# A nanobody interface on a cyanobacterial DUF2185 protein

A valine on a β-strand marks the binding site on the target, a DUF2185 domain-containing protein from Cyanophyceae. With a nearby isoleucine and alanine it forms a hydrophobic patch, bordered by a loop phenylalanine and several charged side chains. All structures and binding effects described here are predicted by computation, and none has been measured.

Target sequence: MSDWLFDDPPNVAVITTLQVIEGKPILYVSHDEEDGVWQFHTNETFRDSDAKVVSLRRIVELDPSVTQLANLPLGWIAVRSGLGEIWQTFKRSK

Starting nanobody: QVQLVESGGGMVQPGGSLRLSCAASGFTVGKYQMSWVRRAPGKGPEWVSTITRNGGGTSYADSVKGRFTISRDNAKNTLYLQMNSLKPEDTALYYCATLRKTGGRARYHWGQGTQVTVSS

Structure prediction before any mutation:
């Protein structure tokens, strides 16, 4: 689609959590250097069983504000304190 | 210890069918959501389908809905993907995958993949 801001296609596999699927806000985003995968979390601890694979399109449908991070480089993370707050980005120290 | 082995791929003509299998060892597949993910040459992993632990919920990428069916046999520790009405754009290396927490982050566990090639 011409309106798609990520380099990744809309159907790329990404990681999220049950809490995000159930409607909690996305507060932590990573673009992982090790495998190139995006992760979208509530910034809370989660159990193995809470991890979910979905399409990137599904995440954008749940919370369009993640498109602000479409250019987040590999190895970087973004956090915010709540919905509507500014994303703070920084490179993962490892 | 954890191992996933995909099989059942091959070459088929458009409109054909294949059934993929994924044998798991080193963990109980029935405790985890399982997914199929595919990778075409030069592309990142594309989500295909997901099935809940007990098989009560399934979901599919729009591009495969109505053509592919994910299923599981927890007694055999095995995941399946029935692929019907195959198209050239389905050509990819297909992986079964689960997520496990490693170092505080979720990471894919998947096998070597099984190649599906759809060509006339």
């Amino acid at each position: 689609m011409s309106d798609w801001l990520f380099d990744d296609p809309p159907n790329v596999a990404v990681i999220t959590t049950l809490q995000v699927i159930e409607g909690k806000p996305i507060l932590y985003v990573s673009h992982d250097e090790e495998d190139g995968v995006w992760q979208f979390h509530t910034n809370e601890t989660f159990r193995d069983s809470d991890a979910k694979v979905v399409s990137l399109r599904r995440i954008v449908e749940l919370d369009p504000s993640v498109t602000q991070l479409a250019n987040l480089p590999l190895g970087w993370i973004a956090v915010r304190s709540g919905l509507g707050e500014i994303w703070q980005t920084f490179k993962r120290s490892k | 210890q954890v191992q996933l082995v995909e099989s059942g791929g091959g070459m088929v003509q458009p409109g054909g069918s294949l059934r993929l299998s994924c044998a798991a060892s080193g963990f109980t597949v029935g405790k985890y959501q399982m997914s199929w993910v595919r990778r075409a040459p030069g592309k990142g992993p594309e989500w295909v389908s997901t099935i809940t632990r007990n098989g009560g919920g399934t979901s599919y990428a729009d591009s495969v809905k109505g053509r592919f069916t994910i299923s599981r046999d927890n007694a055999k520790n095995t995941l399946y993907l029935q692929m019907n009405s195959l198209k050239p754009e389905d050509t990819a290396l297909y992986y079964c995958a689960t997520l496990r927490k490693t170092g505080g982050r979720a990471r894919y566990h998947w096998g070597q993949g099984t190649q599906v090639t759809v060509s006339s």

Numbering runs sequentially along each chain and follows no antibody scheme. In the starting model, the valine, target V53, lies against binder W47 of the framework and L99 and Y108 of CDR3. Binder P45 and W47 form backbone hydrogen bonds with target A13 and N11, respectively. Each variant is made from, and compared with, the best design so far, called the parent.

## The hydrophobic patch and its charged rim

The first variant combines Y32R, R53Q, K101D and R107Y. In the parent, Y32 rests against target D48, R53 grazes target S49, K101 hydrogen-bonds with target F46 and D48, and R107 forms salt bridges with target D32 and E34. The combination is predicted to weaken binding, and the model cannot place the binder reliably. Losing positive charge beside this acidic rim is a plausible cause, though no single edit can be blamed.

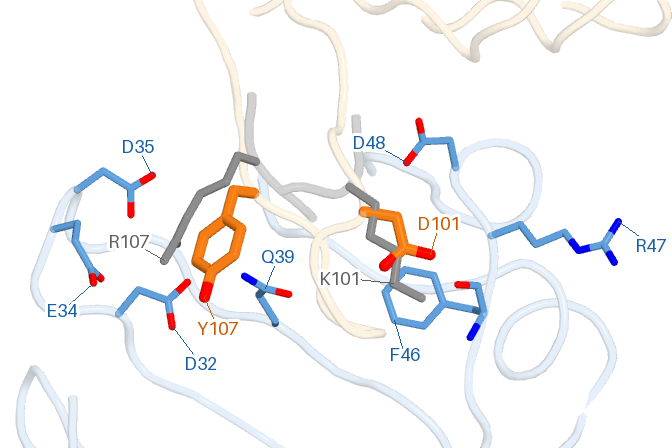
K101D and R107Y, with old side chains in gray and new ones in orange, near target D32, E34, F46 and D48 in blue. The close-ups each come from a single predicted structure, whose polar contacts are dashed; only those that persist from model to model count as bonds in the text.

L99N changes a CDR3 leucine that nestles among target I15, A51, K52 and V53. Predicted affinity falls sharply, and no dependable binding geometry emerges. Asparagine is close to leucine in size, but its amide needs hydrogen-bond partners, which this largely nonpolar surface probably fails to supply.

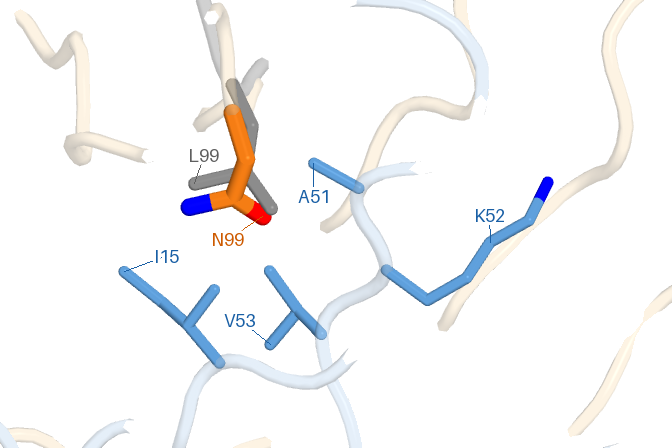
L99N among target I15, A51, K52 and V53.

S35I, R53H, R105G and R107H come together. Binder S35 and R53 only brush target V53 and S49, respectively, whereas binder R105 pairs with target E34 and binder R107 with target D32 and E34. The variant is inferior by the score. Its placement is uncertain, so removal of the arginine salt bridges is only one possible explanation.

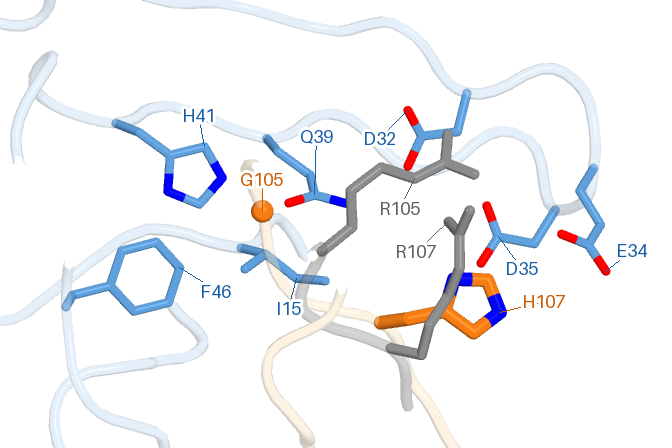
R105G and R107H near target D32, E34, Q39 and F46.

R105E reverses the charge of a residue that pairs with target E34 but also lies against the positively charged target R92. The edit is predicted to be harmful, and it leaves no trustworthy model of the complex. Glutamate could in principle attract target R92, but repulsion from the nearby acids, or the loss of arginine's reach, may count for more.

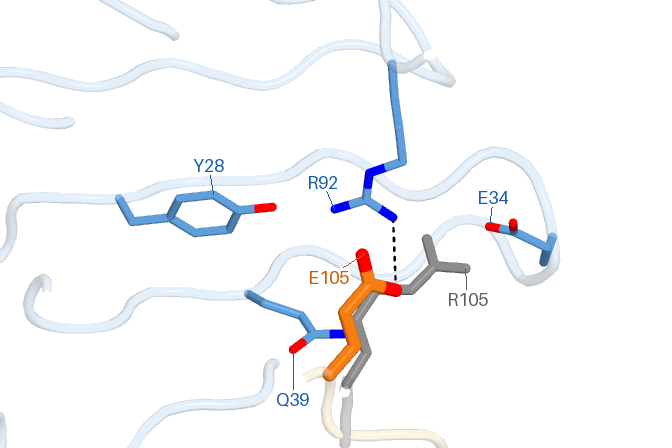
R105E with target Y28, E34, Q39 and R92.

Y32K, Q33Y, T50I and A106Y span all three CDRs. Binder Y32 meets target D48, binder Q33 meets target K52, and binder T50 skims target V53. Binder A106 fits against target I15 and F46 while its backbone bonds to target Q39. Together the edits are predicted to weaken binding greatly. The new contacts cannot be read with confidence; a tyrosine may crowd the space that alanine occupied, but the other edits could also contribute.

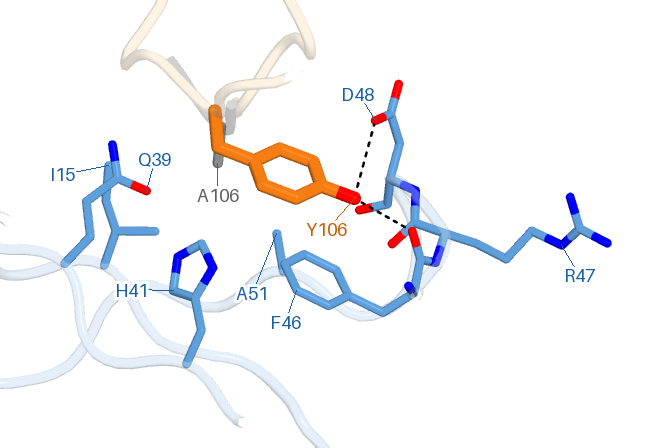
A106Y beside target I15, Q39, H41 and F46.

L99Q puts a longer amide in place of the leucine that contacts target I15, A51, K52 and V53. Predicted affinity falls, and the binder has no well-defined position. As with asparagine, the likely cost is taking a polar group out of water while giving up leucine's fit.

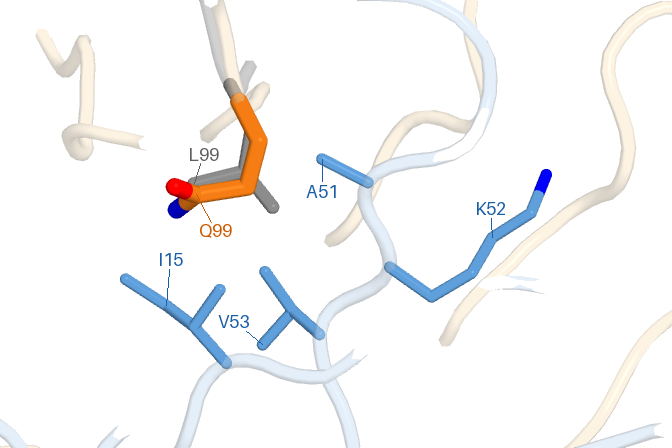
L99Q with target I15, A51, K52 and V53.

Another variant joins Y32N, L99N, K101R and Y108F. The parent's Y32 and K101 engage target D48, with K101 also on target F46, while its L99 and Y108 share target I15 and V53. This set is far inferior by the score and yields no reliable complex. Because L99N alone causes a large loss, the result says little about the accompanying edits.

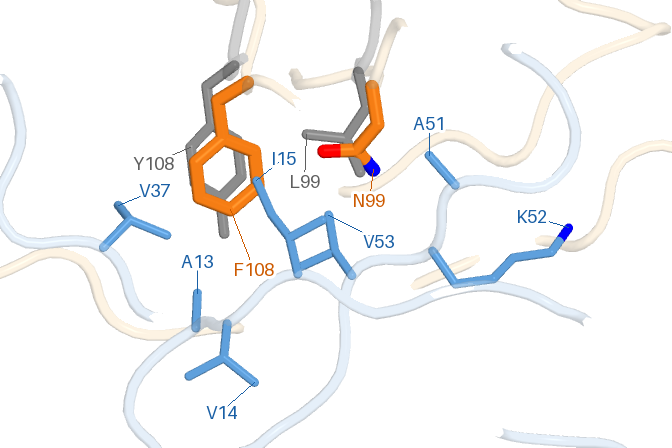
Y108F and L99N near target I15, V37, A51 and V53.

Q33R, L99R, R105L and Y108F alter both patch and rim. Binder Q33 lies against target K52, binder L99 and Y108 cover target I15 and V53, and binder R105 bridges to target E34. The edits are predicted to be very harmful, with the binding geometry left unresolved. A long, charged residue on the hydrophobic patch is a likely liability, as is the loss of the salt-bridging arginine, but their effects cannot be separated.

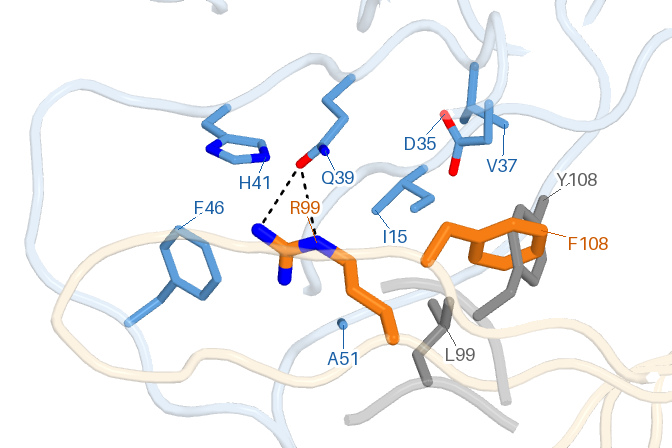
L99R and Y108F near target I15, V37, F46 and A51.

## The CDR3 loop and its neighbours

G104R adds a long side chain to a CDR3 glycine that makes only glancing contact with target F46. Predicted affinity rises substantially, and this variant becomes the parent. Binder R104 lies against target Y28 and hydrogen-bonds to the backbone of target T42. Elsewhere, binder R105 gains contact with target Q39, and binder K101 loses its hydrogen bond to the backbone of target F46. Arginine can both rest on an aromatic ring and donate hydrogen bonds, so the gain probably comes from reaching surface that glycine cannot.

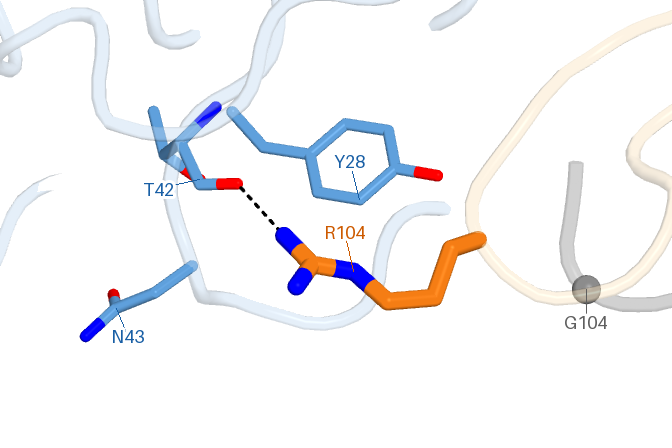
G104R with target Y28, T42 and N43, the old binder laid onto the new pose.

Q33G, T52S, K101R and Y108M are made on this parent. Binder Q33 touches target K52, and binder T52 has no persistent partner. Binder K101 contacts target F46 and D48, while binder Y108 covers target I15, V37 and V53. The set is predicted to strengthen binding, and all four edits are carried forward with R104.

Binder R101 keeps the lysine's contacts and restores the hydrogen bond to the backbone of target F46. Binder M108 retains target I15 and V53, whereas binder G33 and S52 make no lasting contact. Binder W47 and T50 gain hydrogen bonds to the backbone of target V53. Smaller or more flexible side chains may let the binder settle closer to that strand, although no edit can be credited alone.

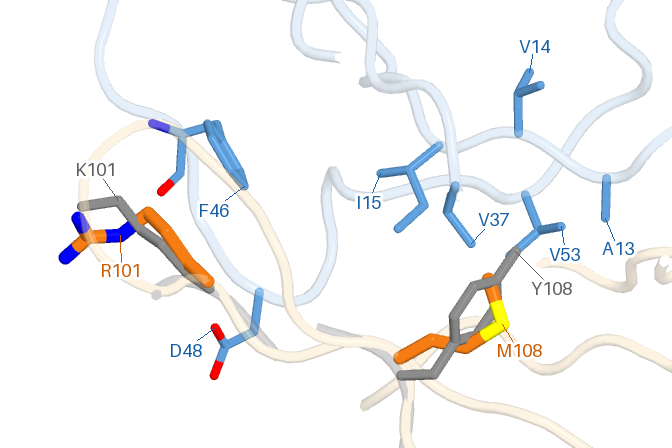
Y108M and K101R with target I15, V37, F46, D48 and V53.

L99F offers an aromatic ring in place of the leucine seated on target I15, A51, K52 and V53. The variant is far inferior by the score, and its complex cannot be modelled with confidence. Hydrophobicity alone therefore seems insufficient. Taken with the amide edits, this suggests that the site selects for leucine's size and shape as well as its nonpolar character.

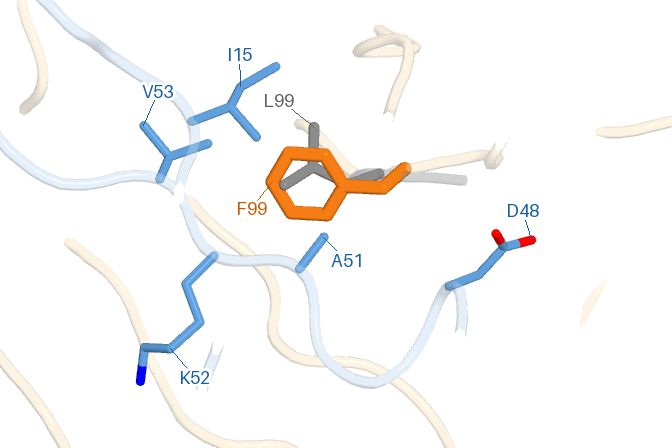
L99F among target I15, D48, A51, K52 and V53.

G103Q replaces a glycine that just grazes target F46. It is predicted to weaken binding markedly. The glutamine finds no consistent partner on the target, and the contacts do not explain the loss. Glycine may permit a backbone turn that positions the neighbouring CDR3 arginines.

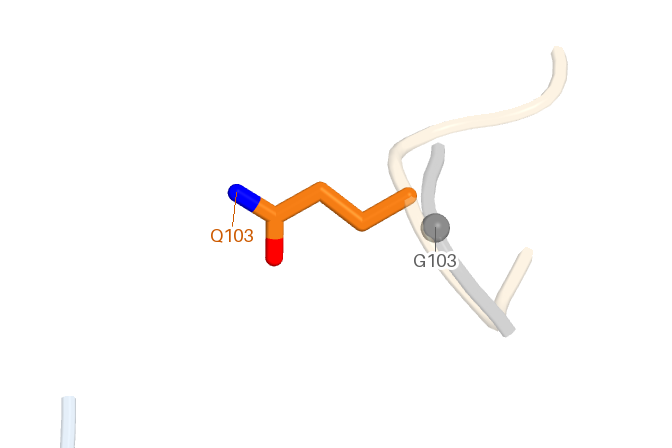
G103Q, with no target residue close enough to be drawn.

## The face around target Y28 and Q39

R105G removes a side chain that, in the current parent, lies along target Y28, Q39 and R92 and forms its salt bridge with target D32. Predicted affinity falls. The glycine makes only faint contact with target Q39, H41 and F46. Any relief of repulsion from target R92 apparently fails to repay the lost packing and charge pairing.

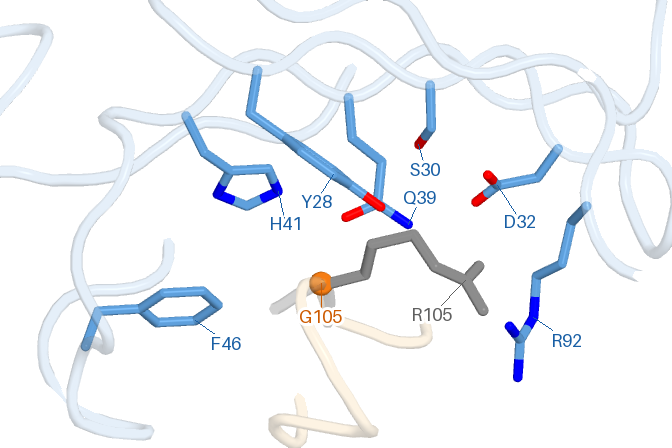
R105G near target Y28, D32, Q39, H41, F46 and R92.

R105H substitutes an imidazole for the same arginine, which pairs with target D32 and touches target Y28, Q39 and R92. The edit is predicted to be harmful. Histidine nevertheless keeps that packing and hydrogen-bonds to target Y28 and D32. Binder R100 also gains a salt bridge with target D48, and binder A106 a contact with target I15. Hydrogen bonds from a mostly neutral ring may be a poor substitute for a full positive charge beside the aspartate.

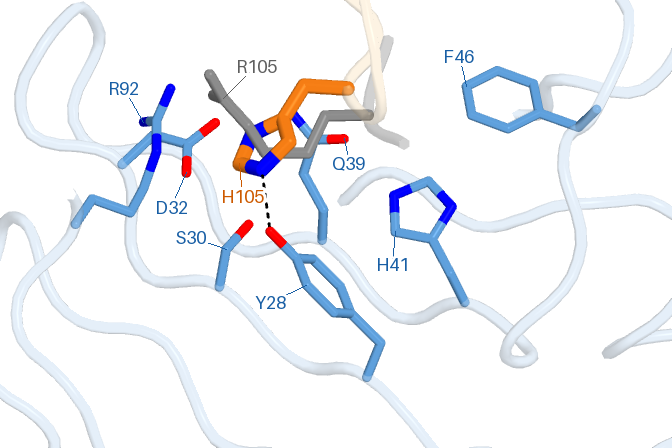
R105H with target Y28, D32, Q39 and R92.

With R105Y, a larger ring replaces the arginine amid target Y28, D32, Q39 and R92. Predicted affinity falls steeply. The tyrosine retains only target Q39, while binder R107 gains a salt bridge with target E34 but also approaches the like charge of target R92. A rigid, uncharged ring probably reproduces neither arginine's fit nor its pairing with target D32.

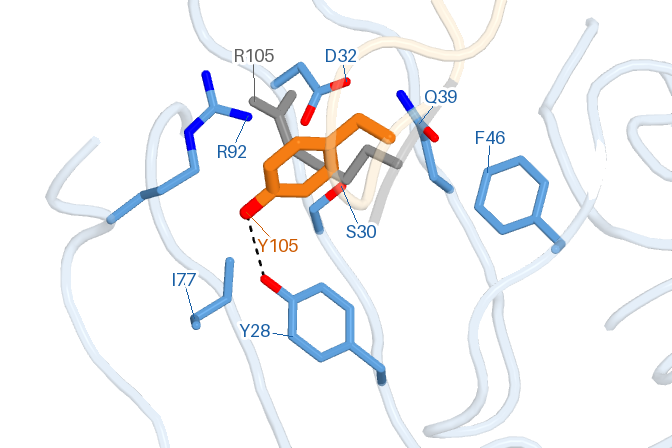
R105Y near target Y28, D32, Q39, F46 and R92.

Y32R, L99T, R104F and R105F are introduced together. In the parent, Y32 touches target D48, L99 covers the hydrophobic patch, R104 rests on target Y28, and R105 pairs with target D32. The combination is predicted to be very harmful.

Binder R32 forms a salt bridge with target D48, and the phenylalanines both meet target Y28, with F104 also reaching target N43 and F105 target S30, Q39 and R92. However, binder T99 keeps only target I15, binder S35 loses its contact with target V53, and the bridge to target D32 is gone. New contacts at the rim seem unable to offset these losses.

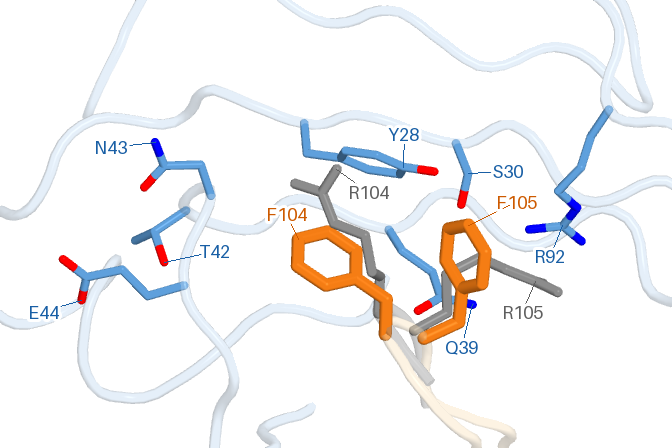
R105F and R104F with target Y28, S30, Q39, N43 and R92.

In the variant with S35A, T50V, R104Y and A106I, the first two edits replace residues that contact target V53, T50 through a hydrogen bond to its backbone. Binder R104 lies on target Y28, and binder A106 meets target Q39 and F46. By the score, the variant is far inferior.

Binder A35 scarcely reaches target V53, and binder V50 touches it without the hydrogen bond. Binder Y104 has no stable partner, while binder I106 adds contacts with target I15 and A51. Nearby, binder R101 trades its backbone bond to target D48 for a salt bridge, and binder R105 leaves target Y28 and gains target E34. Losing the hold on target Y28 and the strand backbone may outweigh the added contacts, though no edit is isolated.

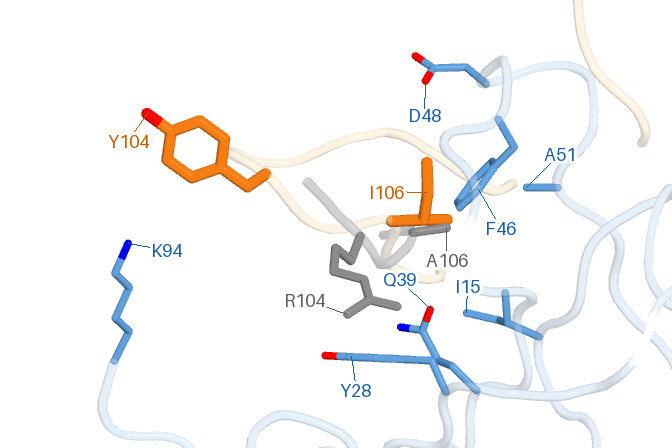
A106I and R104Y near target I15, Y28, Q39, F46 and A51.

## The CDR2 flank

G57L adds a hydrophobic side chain at a CDR2 glycine that has no regular contact with the target. The edit is predicted to be harmless but brings no clear gain, so the parent is retained. Leucine likewise stays out of the interface, which probably explains the tolerance.

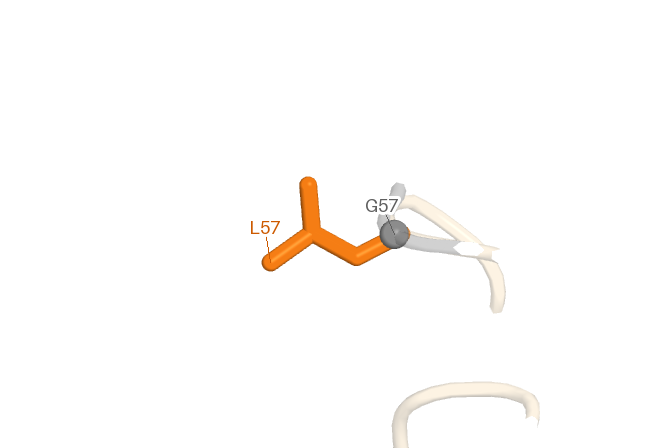
G57L, with no target residue near enough to appear.

## The whole interface

The best design carries Q33G, T52S, K101R, G104R and Y108M. It is far superior to the starting nanobody by the score, and its interface is modelled with confidence.

Final nanobody: QVQLVESGGGMVQPGGSLRLSCAASGFTVGKYGMSWVRRAPGKGPEWVSTISRNGGGTSYADSVKGRFTISRDNAKNTLYLQMNSLKPEDTALYYCATLRRTGRRARMHWGQGTQVTVSS

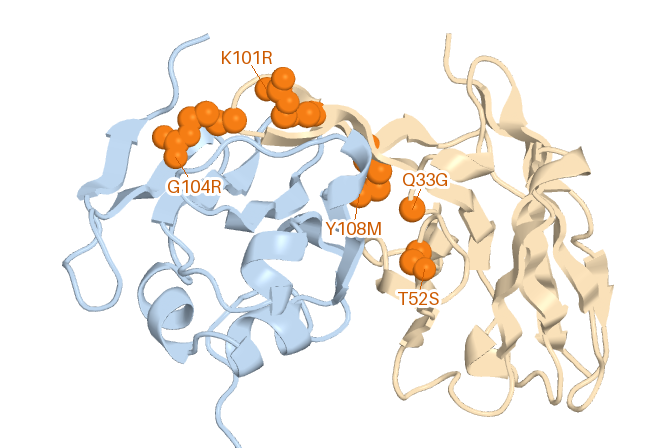
The whole final complex, with the target in pale blue, the binder in pale orange and side chains that differ from the start as orange spheres.

The predictions favor a closely fitted nonpolar cover for target I15 and V53, centred on leucine at binder position 99. Asparagine, glutamine and phenylalanine there each lower predicted affinity. Binder M108 shares this patch, and binder A106 sits beside it on target F46. Framework residues V37, P45, E46 and W47 of the binder hold the target segment from N11 to A13, although no edit tests their contribution.

At the rim, the predictions favor arginine at binder position 104, against target Y28, and at 105, paired with target D32. G104R is the only edit predicted to be helpful on its own, and every replacement tried at 105 is inferior, despite the nearby charge of target R92. Binder R101, bonded to the backbone of target F46, is supported only as part of a set with G33, S52 and M108. Threonine at binder position 50 supplies a hydrogen bond to the backbone of target V53 that valine cannot make.

The changes to avoid, by these predictions, are polar or bulkier residues at binder position 99, neutral or acidic residues at 105, and replacement of the glycine at 103, at least by glutamine. Added contacts elsewhere do not appear to compensate for losing the fit on the hydrophobic patch or the salt bridge at its edge.